The surface we are looking at is mostly loop, with a few strand residues and the C-terminal tail. It belongs to the small subunit of nitrite reductase (NAD(P)H) from Nitrospirota, and the binder covering it is a nanobody. All structures and binding effects here are computed predictions, with no experimental measurement behind them.

Here is the target: MREEFKTHDQLDDGFCAVARVDEIPPGTGRTVKVAGKTVALFRVNDQFFAINNICPHEGGPLAKGRVKGFVVSCPWHDLAFDIRSGYGTDGGGYCVACYEVKVHDGQVYVKVRPKTF

And here is the starting nanobody: QVQLVESGGGMVQPGGSLRLSCAASGFLSDNYIESWVRRAPGKGPEWVSYINSNIGLIIYADSVKGRFTISRDNAKNTLYLQMNSLKPEDTALYYCARKDNDGDDAKIYWGQGTQVTVSS

Predicted complex (target, then binder):
Amino acid sequence: MREEFKTHDQLDDGFCAVARVDEIPPGTGRTVKVAGKTVALFRVNDQFFAINNICPHEGGPLAKGRVKGFVVSCPWHDLAFDIRSGYGTDGGGYCVACYEVKVHDGQVYVKVRPKTF
Amino acid sequence: QVQLVESGGGMVQPGGSLRLSCAASGFLSDNYIESWVRRAPGKGPEWVSYINSNIGLIIYADSVKGRFTISRDNAKNTLYLQMNSLKPEDTALYYCARKDNDGDDAKIYWGQGTQVTVSS
Repeated sequence: MREEFKTHDQLDDGFCAVARVDEIPPGTGRTVKVAGKTVALFRVNDQFFAINNICPHEGGPLAKGRVKGFVVSCPWHDLAFDIRSGYGTDGGGYCVACYEVKVHDGQVYVKVRPKTF
Repeated sequence: QVQLVESGGGMVQPGGSLRLSCAASGFLSDNYIESWVRRAPGKGPEWVSYINSNIGLIIYADSVKGRFTISRDNAKNTLYLQMNSLKPEDTALYYCARKDNDGDDAKIYWGQGTQVTVSS
């Protein structure tokens, strides 16, 4: 089984396997779970980017949003975010957390840092 | 009490340079993304640049690429924006902003802004 052969626990510093590269069509997003968080994972230009899936306006699922370049628009109210930085693109007060991503042997890993507070 | 304090704005002729500073204090998170945002007269806000030093991420708006440089001094906990080859359309109130990247709440902390005026 591919999950049973995973190298997830072998990647140091808190990276967890979340998907294989070929499970995510280019230009799309997918919801994944990492350390209890719901994360939107995007594939754009053969790079992967991970942000909090929960749109800060009213909780819309960002992974299901329309992607144009590096910008995702929430499907509920069209709030738009740069998936590389998590900042809203309209200059308003909205932003989302963004997370580190690595790809190793066709496997996508995401790190959600624990709160240091 | 968290605080962001901008400085370094002023009047300058076209083609001139200014360096903005944003001193941060009171923040607990070491996982954040900083930015500069500007609001020109009669216009909405425009994100100018982002930096996340933890992962080496730097992004610029197309309108400032090659002219502006974002950086930070970790020891002073201070964010900078070096603005070169300034144009009248760069005239705006410039804000620094900081987003903690650890929380589920999407919160941006803002400074008070510093005015940049580019005119002859």

We number each chain sequentially, without an antibody scheme. Every design makes substitutions in the parent sequence, meaning the best one so far.

## Design 1: S35V and I108F

We begin with S35V in CDR1 and I108F in CDR3, and the pair scores below the parent sequence. The binder's Ser35 and Ile108 both rest against target Tyr87, and Ile108 also meets target Cys95. The variant cannot be placed reliably, so crowding around that tyrosine is only a possible explanation.

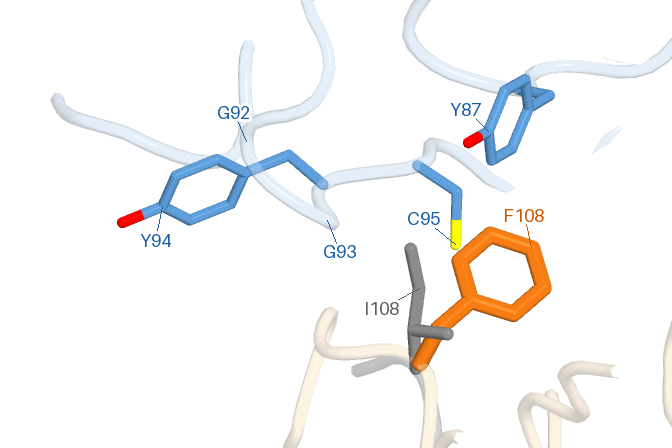
I108F is shown near target Tyr87, Gly93 and Cys95, with the old side chain gray, the new one orange and target residues blue. Throughout, dashed lines are the polar contacts of just the one model drawn; the text counts only contacts that most of the models share.

## Design 2: Y50K

In CDR2, Y50K is predicted to diminish binding. The binder's tyrosine lies against target Ser85 and Tyr87. A flexible, charged lysine probably replaces that broad ring poorly, although we have no dependable model of its contacts.

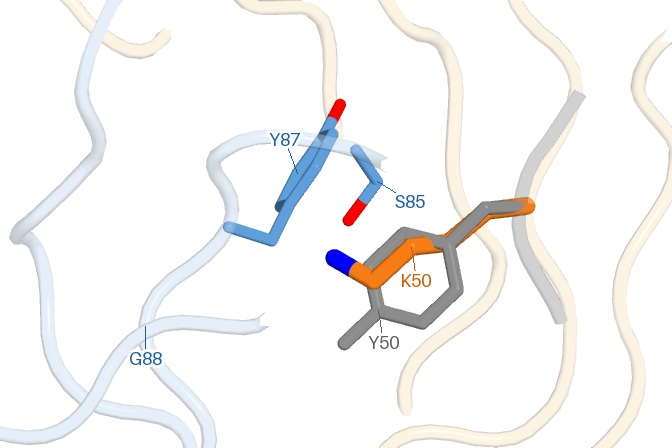
Y50K is laid onto the earlier design's pose, beside target Ser85, Tyr87 and Gly88.

## Design 3: I33M and S35Y

With I33M and S35Y in CDR1, predicted binding is weaker. Both original residues contact target Tyr87, and the binder's Ile33 adds a backbone hydrogen bond to it. No clear binding mode emerges. Both replacements for Ser35 are larger, which hints at limited room, but neither is tested alone.

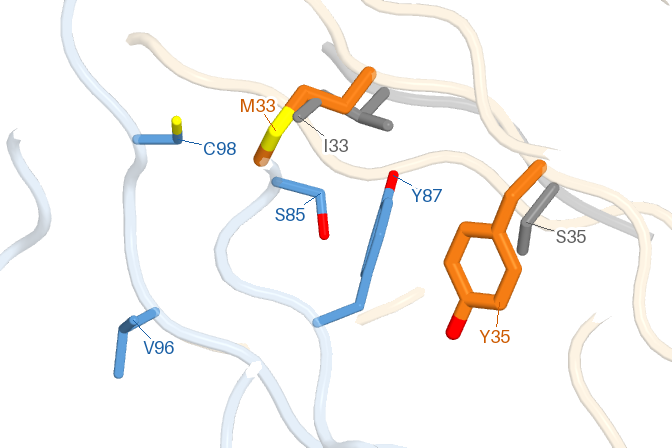
I33M and S35Y appear with target Ser85, Tyr87, Val96 and Cys98.

## Design 4: G103W and D105N

Together, G103W and D105N in CDR3 score above the parent sequence, and we carry both forward. Where glycine only grazes target Ala97, tryptophan leans on target Lys37. The binder's Asp105 has no lasting contact, while its neutral replacement brushes target Lys115.

Nearby, the binder's Asp104 moves its salt bridge from target Lys37 to Lys115, and its Asp102 and Ser29 gain contacts with target Lys115 and Phe117, respectively. We cannot credit either substitution separately.

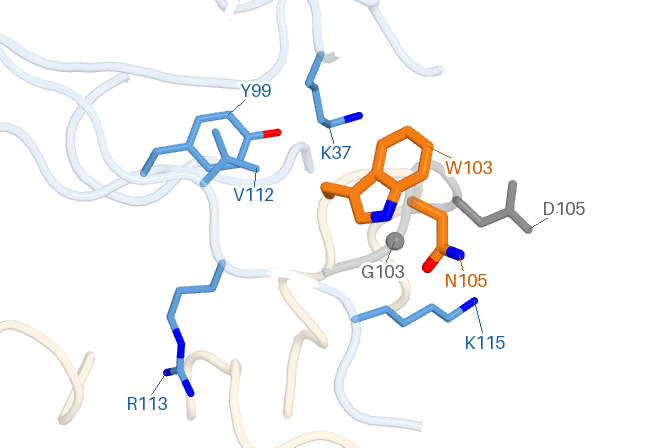
G103W and D105N are shown near target Lys37, Arg113 and Lys115, with the old binder laid onto the new pose.

## Design 5: N31Y

N31Y in CDR1 is predicted to boost binding, so it joins the parent sequence. Asparagine meets only target Arg113, whereas tyrosine also reaches Cys98, Tyr99 and Glu100. The ring plausibly covers surface that the shorter side chain leaves open.

The binder also gains an Asp30 contact with target Arg113 and hydrogen bonds from Asp102 to target Thr116, while giving up the Ser29 contact and Asp104's salt bridge to target Lys115.

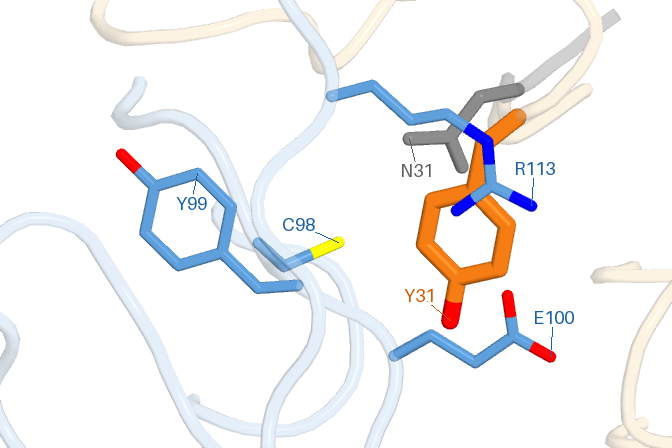
N31Y is shown among target Cys98, Tyr99, Glu100 and Arg113, with the old binder laid onto the new pose.

## Design 6: Y50R and L57F

The CDR2 pair Y50R and L57F scores far below the parent sequence. In the parent, binder Tyr50 now hydrogen-bonds to target Asp82 and Arg84, and binder Leu57 skims that same arginine. Another positive charge might be unwelcome there, but the variant gives no trustworthy structure to check.

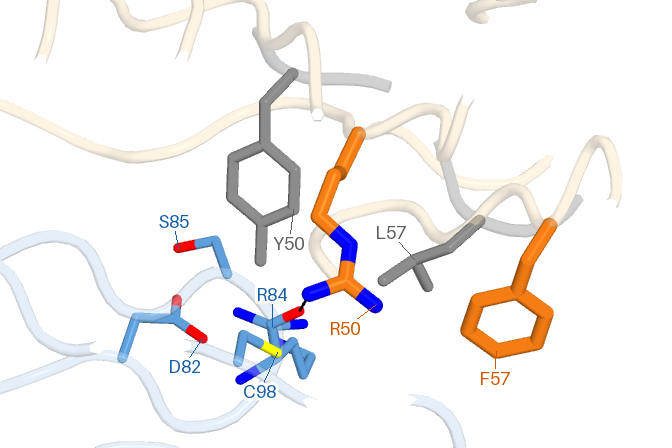
Y50R and L57F appear beside target Asp82, Arg84 and Ser85.

## Design 7: Y50S and D102Q

Predicted binding is much weaker with Y50S in CDR2 and D102Q in CDR3. Serine lacks the tyrosine's reach. The binder's Asp102 sits against target Lys115 and hydrogen-bonds to Thr116, and glutamine removes its charge. Either loss could matter, and the variant's placement is uncertain.

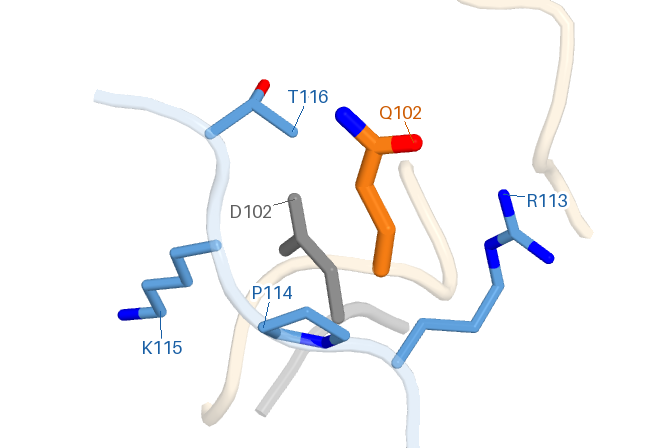
D102Q is shown with target Arg113, Pro114, Lys115 and Thr116.

## Design 8: Y31L and D104K

Y31L and D104K are predicted to diminish binding sharply. Leucine contacts target Arg113 and Thr116 but misses the stretch from Cys98 to Glu100. In this parent, binder Asp104 again forms a salt bridge with target Lys37; its replacement hardly reaches that residue, as we might expect for like charges. The binder's hydrogen bonds to target Thr116 disappear too.

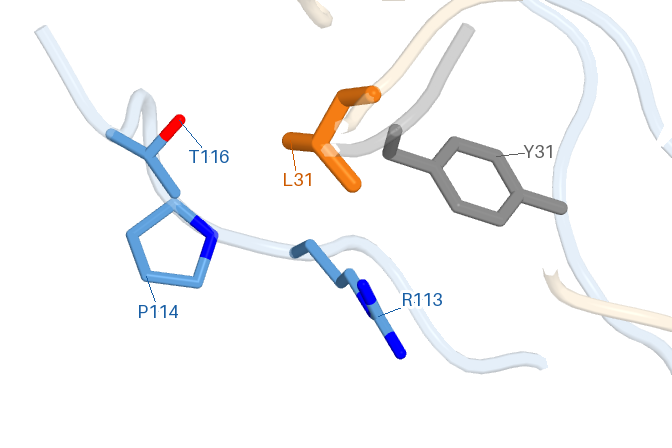
Y31L appears near target Arg113, Pro114 and Thr116, with the old binder laid onto the new pose.

## Design 9: W103E and N105D

Combining W103E with the reversion N105D gives weaker predicted binding. The parent's Trp103 nestles against target Lys37, Val112 and Lys115, with backbone hydrogen bonds to target Tyr99 and Arg113. Glutamate keeps only the lysine contacts and, despite its charge, forms no salt bridge. Binder position 105 loses a faint contact with target Ala97.

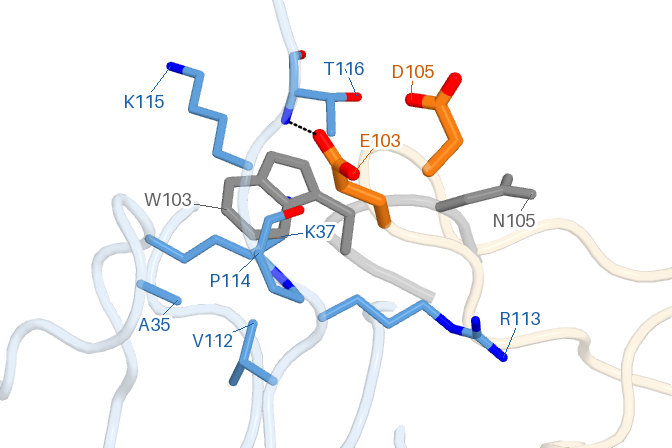
W103E and N105D are shown with target Lys37, Val112, Arg113 and Lys115.

## Design 10: W103Y

On its own, W103Y scores below the parent sequence. Tyrosine preserves most of the tryptophan's contacts and adds target Pro114, while the binder's framework Trp47 gains target Thr89 and Gly91. However, the backbone hydrogen bond to target Tyr99 goes, as does binder Asp30's contact with target Arg113. Those losses may outweigh the extra packing.

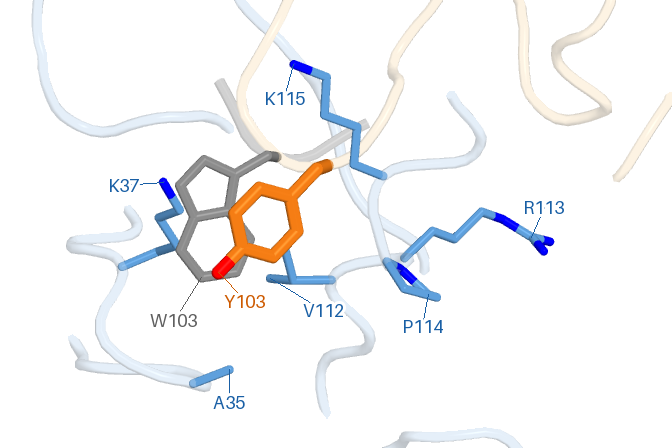
W103Y appears among target Lys37, Val112, Arg113, Pro114 and Lys115.

## Design 11: Y31D and W103G

Next, Y31D and W103G are predicted to diminish binding. Aspartate retains only target Arg113, glycine makes just glancing contacts, and binder Asp102 loses its hydrogen bonds to target Thr116. Two aromatic rings leave at once, so we cannot tell how much each matters.

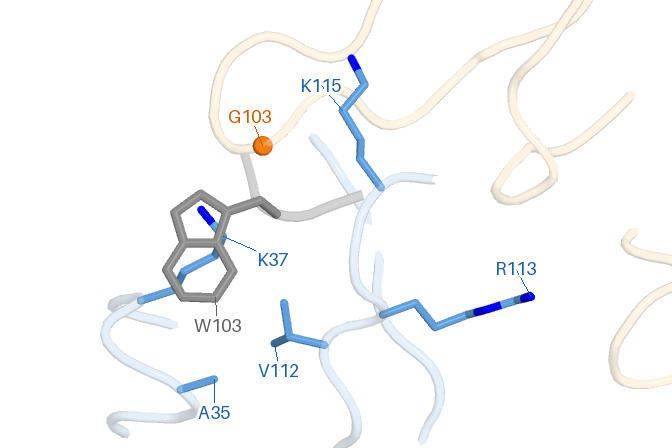
W103G is shown near target Lys37, Val112, Arg113 and Lys115.

## Design 12: N101V and D102E

With N101V and D102E in CDR3, the design scores far below the parent sequence. The binder's Asn101 hydrogen-bonds to the backbone of target Cys98, which a valine side chain cannot do. Glutamate keeps the charge at 102 but may be too long to engage target Thr116. Without a reliable pose, both explanations remain inferences.

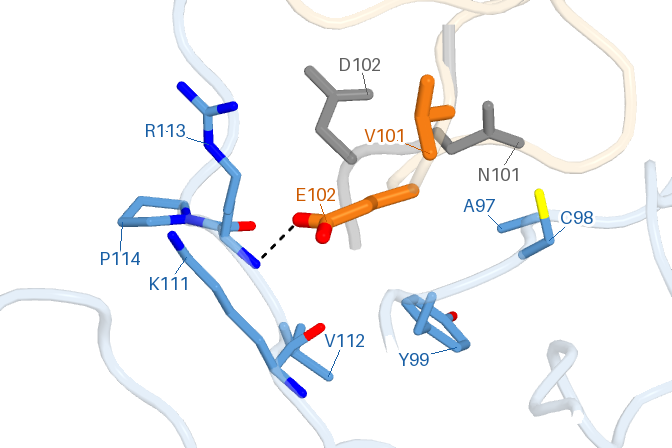
N101V and D102E appear with target Ala97, Cys98, Tyr99 and Arg113.

## Design 13: N54M and N105P

For N54M in CDR2 and N105P in CDR3, predicted binding is far weaker. Both positions meet the target only lightly, before and after, so their own contacts explain little. Elsewhere, binder Tyr31 and Trp103 both lose their hold on target Tyr99. Proline restricts the backbone and may reshape CDR3, though methionine could contribute too.

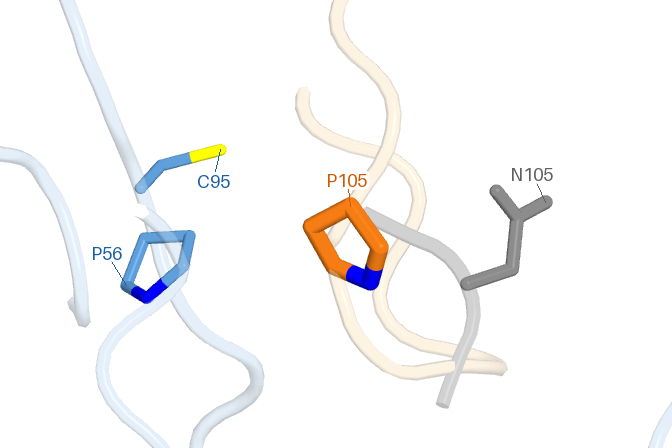
N105P is shown beside target Pro56 and Cys95, with the old binder laid onto the new pose.

## Design 14: Y31H and Y50F

Y31H and Y50F are predicted to diminish binding greatly. Histidine keeps target Glu100 and Arg113 but loses Cys98 and Tyr99. Phenylalanine stays against target Ser85, yet has no hydroxyl for the hydrogen bonds to Asp82 and Arg84. Binder Asp102 also loosens its grip on the tail. An aromatic ring alone seems insufficient at one or both positions.

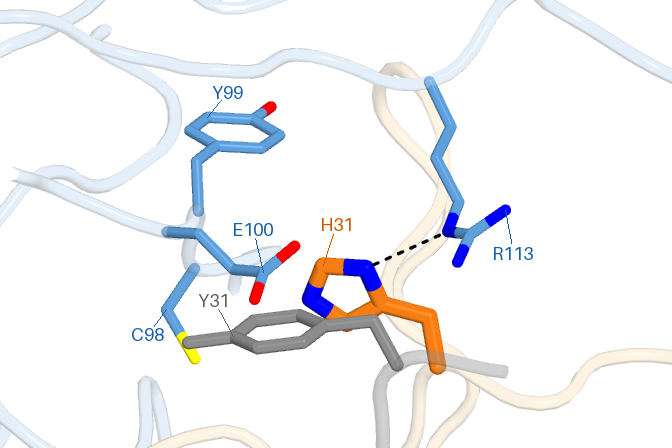
Y31H appears among target Cys98, Tyr99, Glu100 and Arg113.

## Design 15: W103G and K107R

With W103G and K107R in CDR3, predicted binding is stronger, and this becomes the parent sequence. Glycine gives up the tryptophan's packing and hydrogen bonds. Arginine just brushes target Cys95, where lysine has no persistent contact. Some CDR1 contacts go, but binder Asp104 now lies against target Lys37 and gains a backbone hydrogen bond to target Asn52.

Perhaps glycine lets the loop settle differently. Since W103G also appears in Design 11, its partner substitution seems to matter, and neither comparison isolates it.

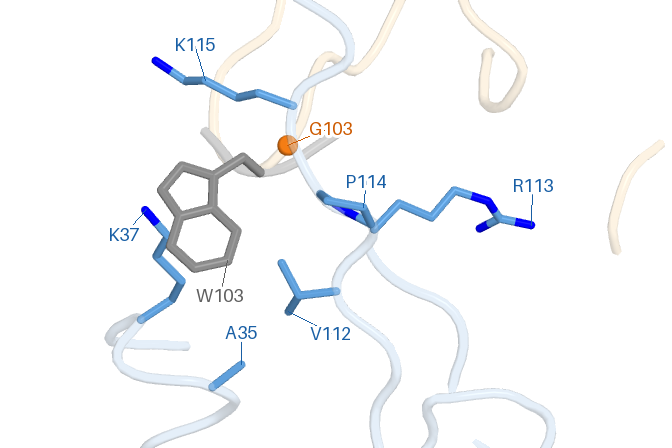
W103G is shown with target Lys37, Val112, Arg113, Pro114 and Lys115.

## Design 16: L28K and D102L

L28K in CDR1 and D102L in CDR3 together score far below the new parent sequence. Lysine gains a contact with target Phe117, but leucine at 102 loses both the Lys115 contact and the hydrogen bonds to Thr116 on the target. Losing that polar attachment is the likelier cause.

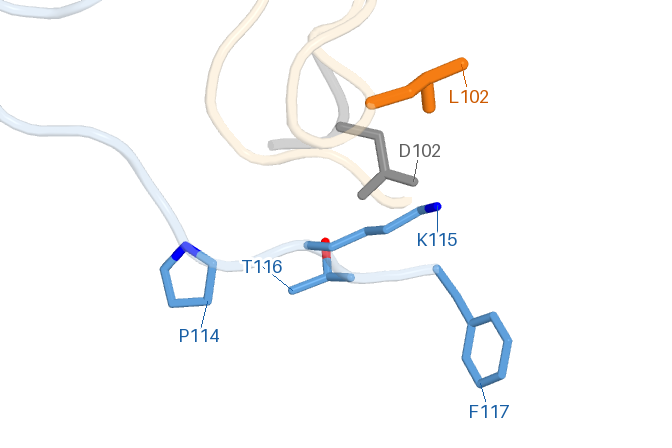
D102L appears beside target Pro114, Lys115, Thr116 and Phe117.

## Design 17: D104E

D104E leaves predicted binding about the same, and the parent sequence stays. Glutamate preserves the packing and salt bridge with target Lys37, along with the backbone hydrogen bond to target Asn52. This site appears to accept either length of acidic side chain.

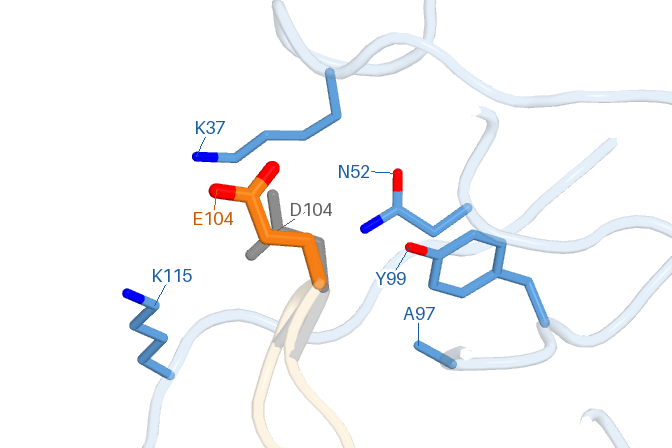
D104E is shown near target Lys37, Asn52, Ala97 and Tyr99.

## What the predictions favor

Design 15 is the best overall: QVQLVESGGGMVQPGGSLRLSCAASGFLSDYYIESWVRRAPGKGPEWVSYINSNIGLIIYADSVKGRFTISRDNAKNTLYLQMNSLKPEDTALYYCARKDNDGDNARIYWGQGTQVTVSS

It carries N31Y, D105N and K107R, with position 103 back at glycine. Its predicted binding is far stronger than the starting nanobody's, and its interface is modelled with confidence. Of the three substitutions, only N31Y is tested alone.

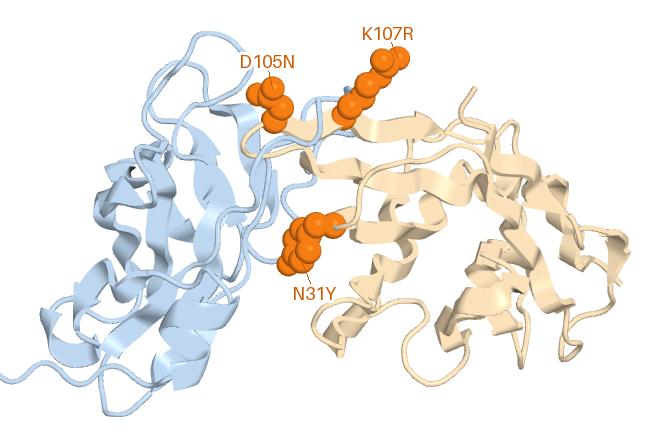
The whole final complex shows the target in pale blue and the binder in pale orange, with side chains that differ from the start as orange spheres.

So what does this target want? The predictions favor surrounding its Tyr87 with the binder's Ile33, small Ser35, Trp47, Tyr50, Lys99 and Ile108. Binder Lys99 and Asn101 supply hydrogen bonds to the target backbone, and a tyrosine at 31 covers target Cys98, Glu100 and Arg113. In CDR3, the predictions favor aspartate at 102, facing target Lys115 and Thr116, and either acid at 104, facing target Lys37. Position 103 can hold tryptophan or glycine, depending on the accompanying substitutions.

They argue against replacing binder Tyr31, Tyr50, Asn101 or Asp102, adding bulk around target Tyr87, or placing a positive charge at 104 or a proline at 105. Most of those cautions come from paired substitutions, so the blame for any single residue remains uncertain.